# Binding the strand groove of a Burkholderia fimbrial assembly protein

A tryptophan sits near one end of a long, largely nonpolar groove in this fimbrial assembly protein from Burkholderia sp. Bp8963. The starting design, a 94-residue minibinder, lays a strand in the groove and sets helices alongside it. All structures and outcomes here are a model's predictions, and none has been measured.

Target sequence: MYVSKPDGSTWYGTVELDAEDYTQQKFIKTLPVRVWTKRPDFNVMLMQPLKLSNGNYEMTHAKVALTSNAGDAEIAQGAPRKVTQVKLGSDGYDEVHNLKISVDVPIRQGAVSTNGSYSGGLVLMFEPAASAGGDTLPERGEPPFGK

Starting binder: HESAAERDARQKAEHDRLLAEYQARYGAAGANVEGIHLRIPGALEYTEEDLEQIRRRIAELERLGERAPNPEEAQRELALLRQDLEYDAEDRRQ

Mutations are always in the binder, and the residues they contact are the target's. Each step is compared with the baseline, the best design up to that point.

## The strand and its flanking helices

Step 1 is E34I + D84L. Binder E34, early in the strand, lies against target V3, W11 and F126, while D84 in the third helix hydrogen-bonds to Q25. Predicted binding is improved, and both mutations enter the baseline. I34 adds side-chain contact with L124, and L84 rests on T23. Replacing acids with nonpolar packing may help, though either site could be responsible.

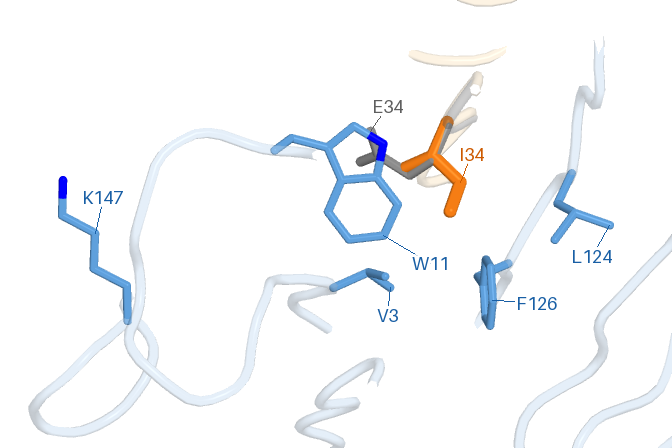
E34I among target V3, W11, L124 and F126, with the old side chain gray, the new one orange and target residues blue. Throughout, dashed lines are the polar contacts of just the one model drawn; a bond that most other predictions lack is treated as absent in the text.

Step 2 is I36L + L44N + E77Q. Strand residue I36 touches target W11, Y12, V15 and L122; L44, in the following loop, meets Q24, V105, T114 and N115; E77 in the third helix grazes target Y22. Predicted binding is unchanged, so the baseline stands. L36 trades V15 for L31, N44 hydrogen-bonds to T114, and Q77 has no lasting contact. These look like even exchanges.

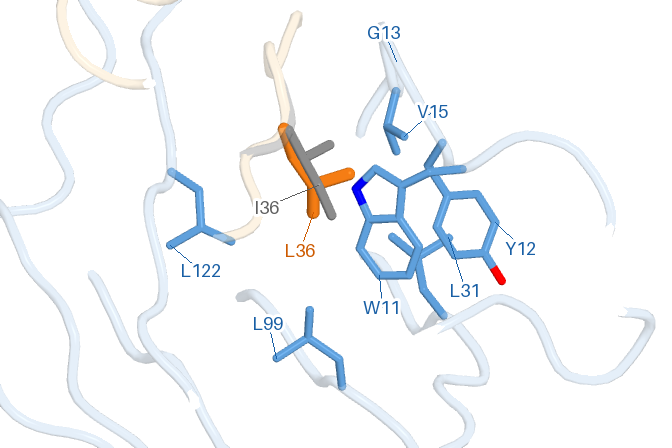
I36L beside target W11, Y12, V15, L31 and L122.

Step 3 is Q11F + H37F + D50E. Binder Q11 in the first helix hydrogen-bonds to target S119, H37 on the strand does so to T14, and D50 in the second helix skims Y22 and Q24. The modelled interaction gets stronger, and all three are carried forward. F11 covers S53 and S119, F37 spans T14, S119 and G120, and the longer E50 meets Y22 and hydrogen-bonds to Q24. Small target residues plausibly leave room for flat rings, but no mutation's share is isolated.

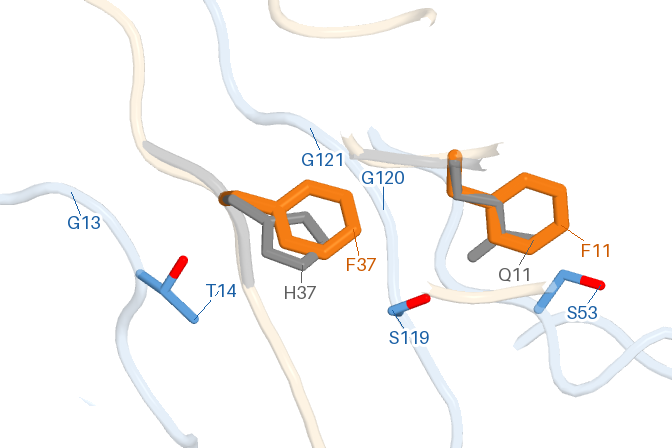
H37F and Q11F around target T14, S53, S119 and G120.

## The loop and the end of the strand

Step 4 is A43E + Y46T, both in the loop. A43 nestles against target F27 and Y118 and pairs its backbone with G116; Y46 lies on T23 and Q24, hydrogen-bonding to the T23 backbone. Predicted affinity is much lower, and the pair is dropped. E43 loses the aromatic contacts and backbone pairing, touching only G116 and S117, while T46 hardly reaches Q24. A charge probably fits the alanine's niche poorly, and losing the tyrosine may compound this.

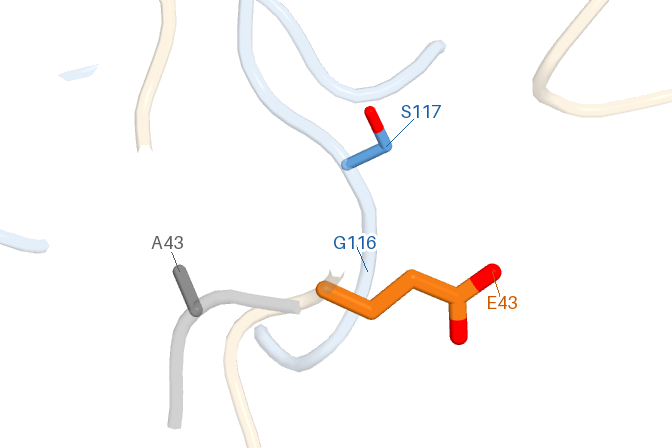
A43E near target G116 and S117, with the old binder overlaid on the new pose.

Step 5 is F11I + P41K. Binder F11 covers target S53 and S119, and P41 at the start of the loop touches E16. Predicted affinity holds level, and neither is kept. I11 makes only glancing contact, and K41 meets E16 without a salt bridge. The ring at binder position 11 thus seems dispensable.

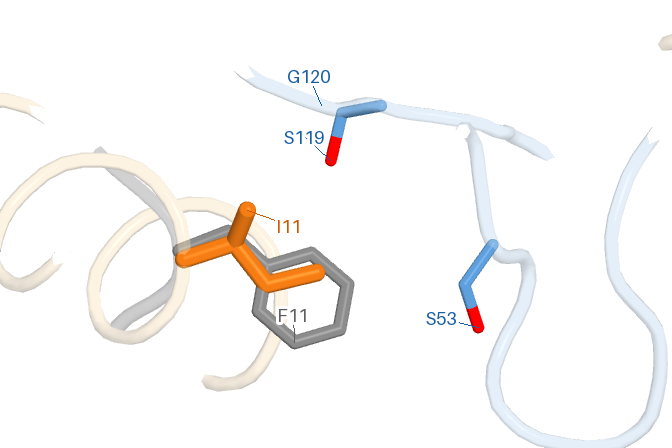
F11I near target S53, S119 and G120.

Step 6 is R39L + E45K. Strand residue R39 forms a salt bridge with target E16, and loop residue E45 leans on N115. Predicted binding is unchanged, as is the baseline. L39 keeps the backbone pairing with V15 and L17, and K45 still touches N115. The salt bridge appears to add little.

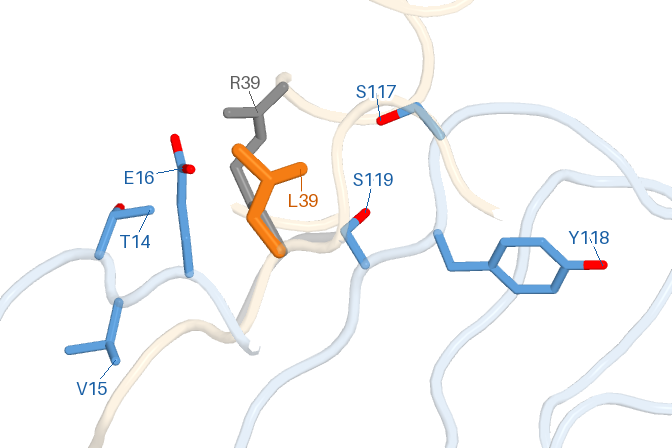
R39L beside target T14, V15 and E16.

## The first helix, strand and loop

Step 7 is D8I + F37N + L44T. D8 in the first helix hydrogen-bonds to target S119, F37 spans T14, S119 and G120, and L44 sits by V105, T114 and N115. This design is less likely to bind, by the model, and is set aside. T44 gains hydrogen bonds, but I8 loses its contact, N37 retreats from S119 and G120, and binder F11 lifts off. Thinner coverage around S119 is a plausible cause.

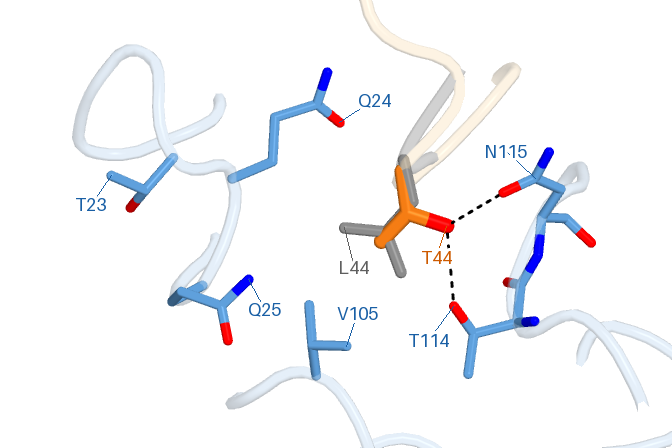
L44T among target Q24, V105, T114 and N115.

Step 8 is D8L + Y22F + E45H. D8 bonds to target S119, binder Y22 in the first helix rests on M47 and V123, and E45 touches N115. Predicted binding is reduced, so the baseline stays. F22 and H45 preserve their predecessors' packing, whereas L8 cannot make the hydrogen bond. That points tentatively to D8, although binder G42 also loses its bond to target S117.

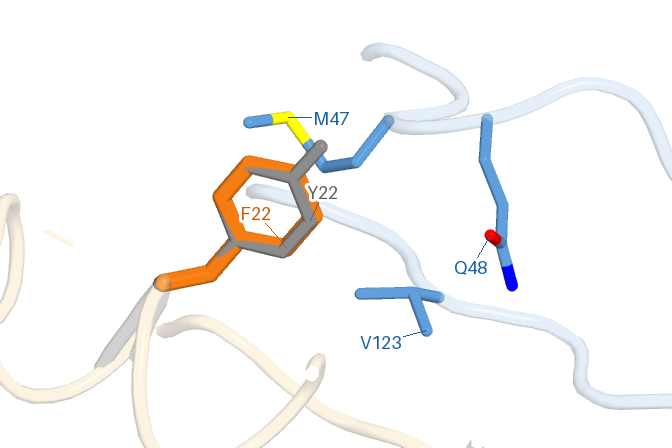
Y22F beside target M47, Q48 and V123.

Step 9 is I34D + R39K, both on the strand. I34 contacts target V3, W11, L124 and F126, and R39 pairs with E16. Predicted affinity is about the same, and neither is adopted. D34 retains packing only on W11 and K39 loses the salt bridge, yet both keep their backbone bonds. Backbone pairing may matter most here, which cautions against crediting I34 for step 1.

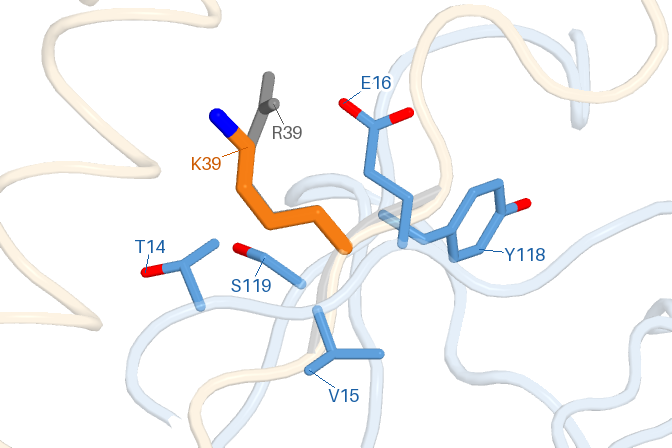
R39K near target T14, V15 and E16.

Step 10 is L18T + E45I + I54A. L18 in the first helix touches target Q48, E45 touches N115, and I54 in the second helix touches target Y22. The modelled interaction is no stronger or weaker, leaving the baseline in place. T18 and A54 nearly lose contact, while I45 stays on N115. These contacts seem peripheral.

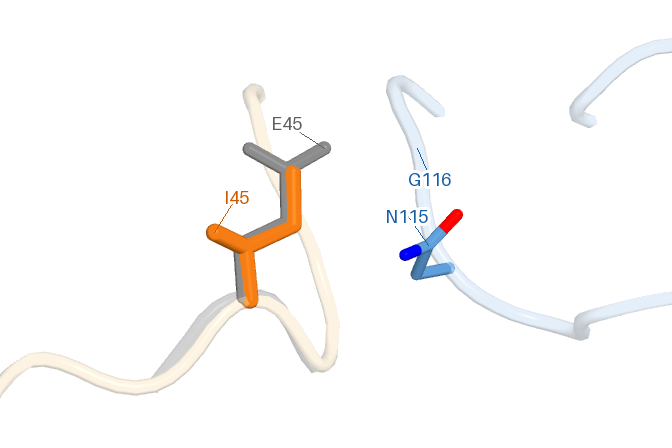
E45I beside target N115 and G116.

## The groove floor and its exit

Step 11 is F37L + I40A + L44N. F37 spans target T14, S119 and G120; I40, late in the strand, reaches L17, F27, L52, M59 and Y118; L44 lies by V105 and T114. The modelled interaction gets far weaker, and the set is discarded. A40 packs only on F27, L37 only on G120, and N44 makes polar contacts. Since L44N was tolerated in step 2, the emptied pocket is the leading suspect, with F37L possibly contributing.

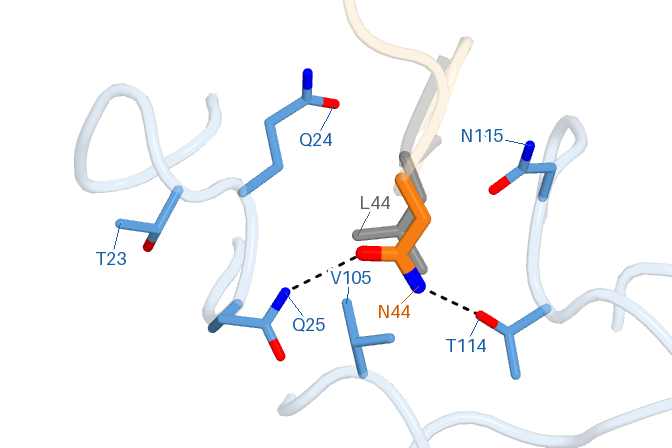
L44N among target Q24, Q25, V105, T114 and N115.

Step 12 is G35I + L38R + D91Q. On the strand, G35 bonds through its backbone to target W11, and L38 sits among V15, L50, L52, I101 and L122. D91 in the third helix forms a salt bridge with R108. Predicted binding is sharply reduced, and none is kept. The pose shifts: I35 takes over pairing with G13 and V15, R38 pairs with Y118 and reaches E16, and Q91 loses its bridge. The strand seems to slip out of register, perhaps to avoid burying arginine or to accommodate I35.

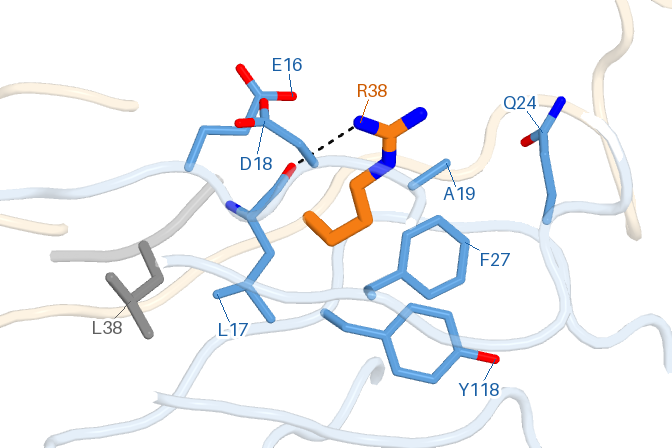
L38R near target E16, L17, F27 and Y118, with the old binder overlaid on the new pose.

Step 13 is L38I + G42I + E45P. L38 fills its nonpolar pocket, loop residue G42 bonds through its backbone to target S117, and E45 touches N115. By the model, this variant is far less likely to bind, and the baseline remains. I38 keeps most of the pocket contacts, but I42 now packs on F27, M59 and Y118, and binder A43 loses its place. Added bulk probably reroutes the loop, and the rigid P45, now scarcely touching N115, may contribute.

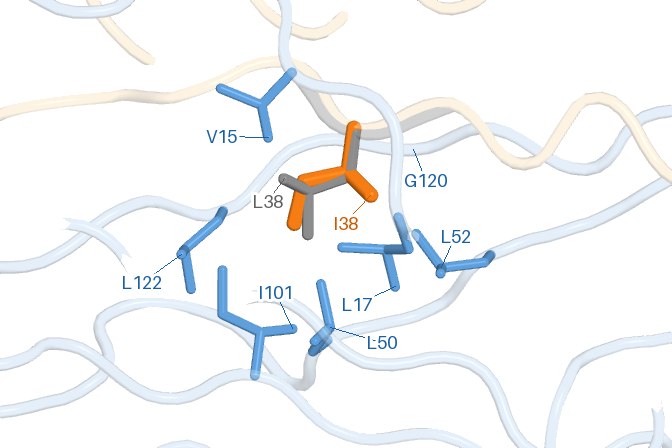
L38I among target V15, L17, L50, L52, I101 and L122.

## The outer helices and the strand

Step 14 is Y22E + D91L. Binder Y22 rests on target M47 and V123, and D91 bonds to R108, S113 and N115. Predicted affinity barely moves, and neither is retained. E22 only brushes M47, and L91 simply leans on N115. Neither the ring nor this polar network appears essential.

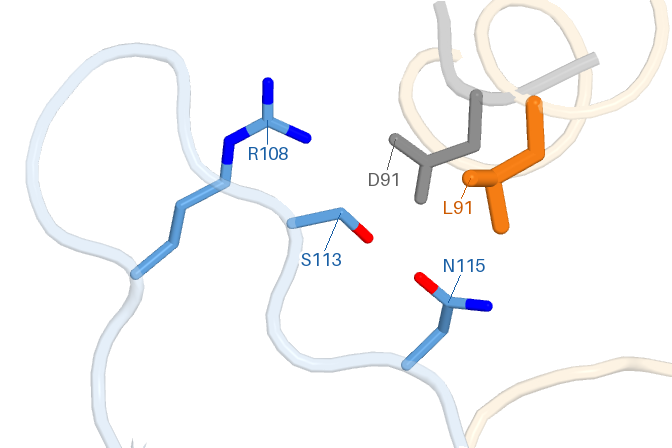
D91L near target R108, S113 and N115.

Step 15 is R39W + D91Q, changing the salt-bridge partners of target E16 and R108. Predicted binding is unchanged, and the baseline holds. W39 keeps its backbone pairing and hydrogen-bonds to S117, while Q91 touches N115. Both positions again look permissive.

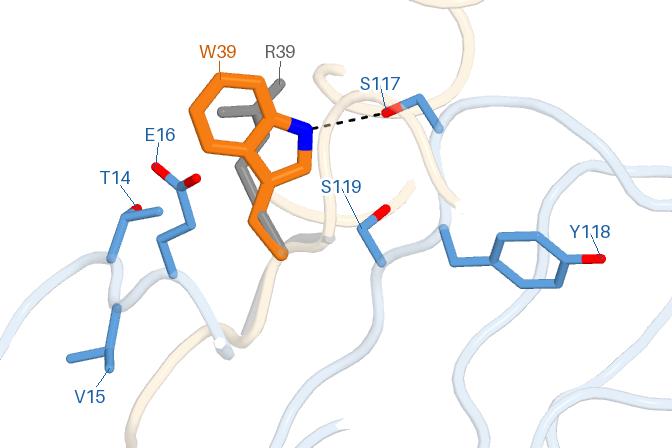
R39W beside target T14, E16 and S117.

Step 16 is D8L + G35L + I36F. D8 bonds to target S119, G35 bonds to W11, and I36 touches W11, Y12, V15 and L122. Predicted affinity is lower, and the set is left out. L8 loses contact, L35 swaps the W11 bond for packing on V123, and F36 reaches L31 and L99 while leaving V15. Strand crowding, the loss of D8, or both could explain this.

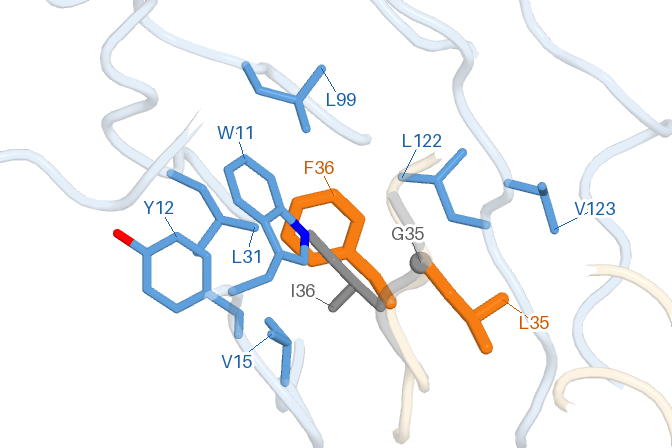
I36F and G35L among target W11, Y12, L31, L99, L122 and V123.

## What the target wants

The best design is the step 3 baseline, carrying Q11F + E34I + H37F + D50E + D84L. Its predicted binding is greatly improved over the start, and its modelled interface is confident.

Final binder: HESAAERDARFKAEHDRLLAEYQARYGAAGANVIGIFLRIPGALEYTEEELEQIRRRIAELERLGERAPNPEEAQRELALLRQLLEYDAEDRRQ

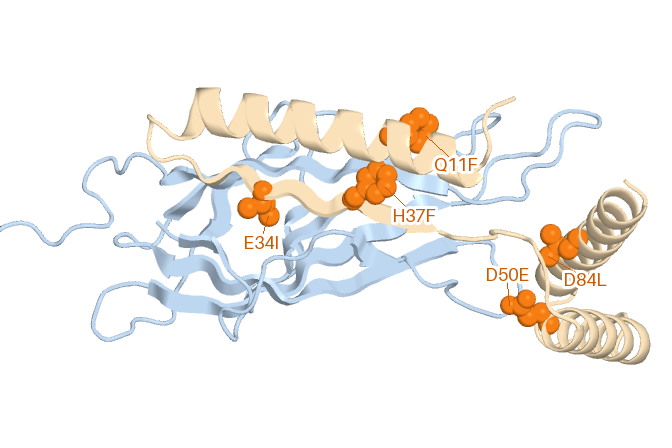
The final complex, with the target pale blue, the binder pale orange and side chains that differ from the start as orange spheres.

Mutations always came in groups, so advice on single positions is inference. The predictions favor a strand that pairs with both edges of the groove and points aliphatic side chains inward: isoleucine or leucine at binder position 36, leucine at 38 and isoleucine at 40. They also favor binder G35, the compact G42 and A43, and Y46 against target T23 and Q24. Around target S119, binder F37 and the hydrogen-bonding D8 are worth keeping, since every variant replacing either in the final design fares worse.

Binder positions 11, 18, 22, 34, 39, 41, 44, 45, 54 and 91 accept at least some substitution, and the salt bridges from R39 and D91 look optional. The changes to avoid, by the model, are charge at 38 or 43, a small side chain at 40, and bulk in place of either glycine.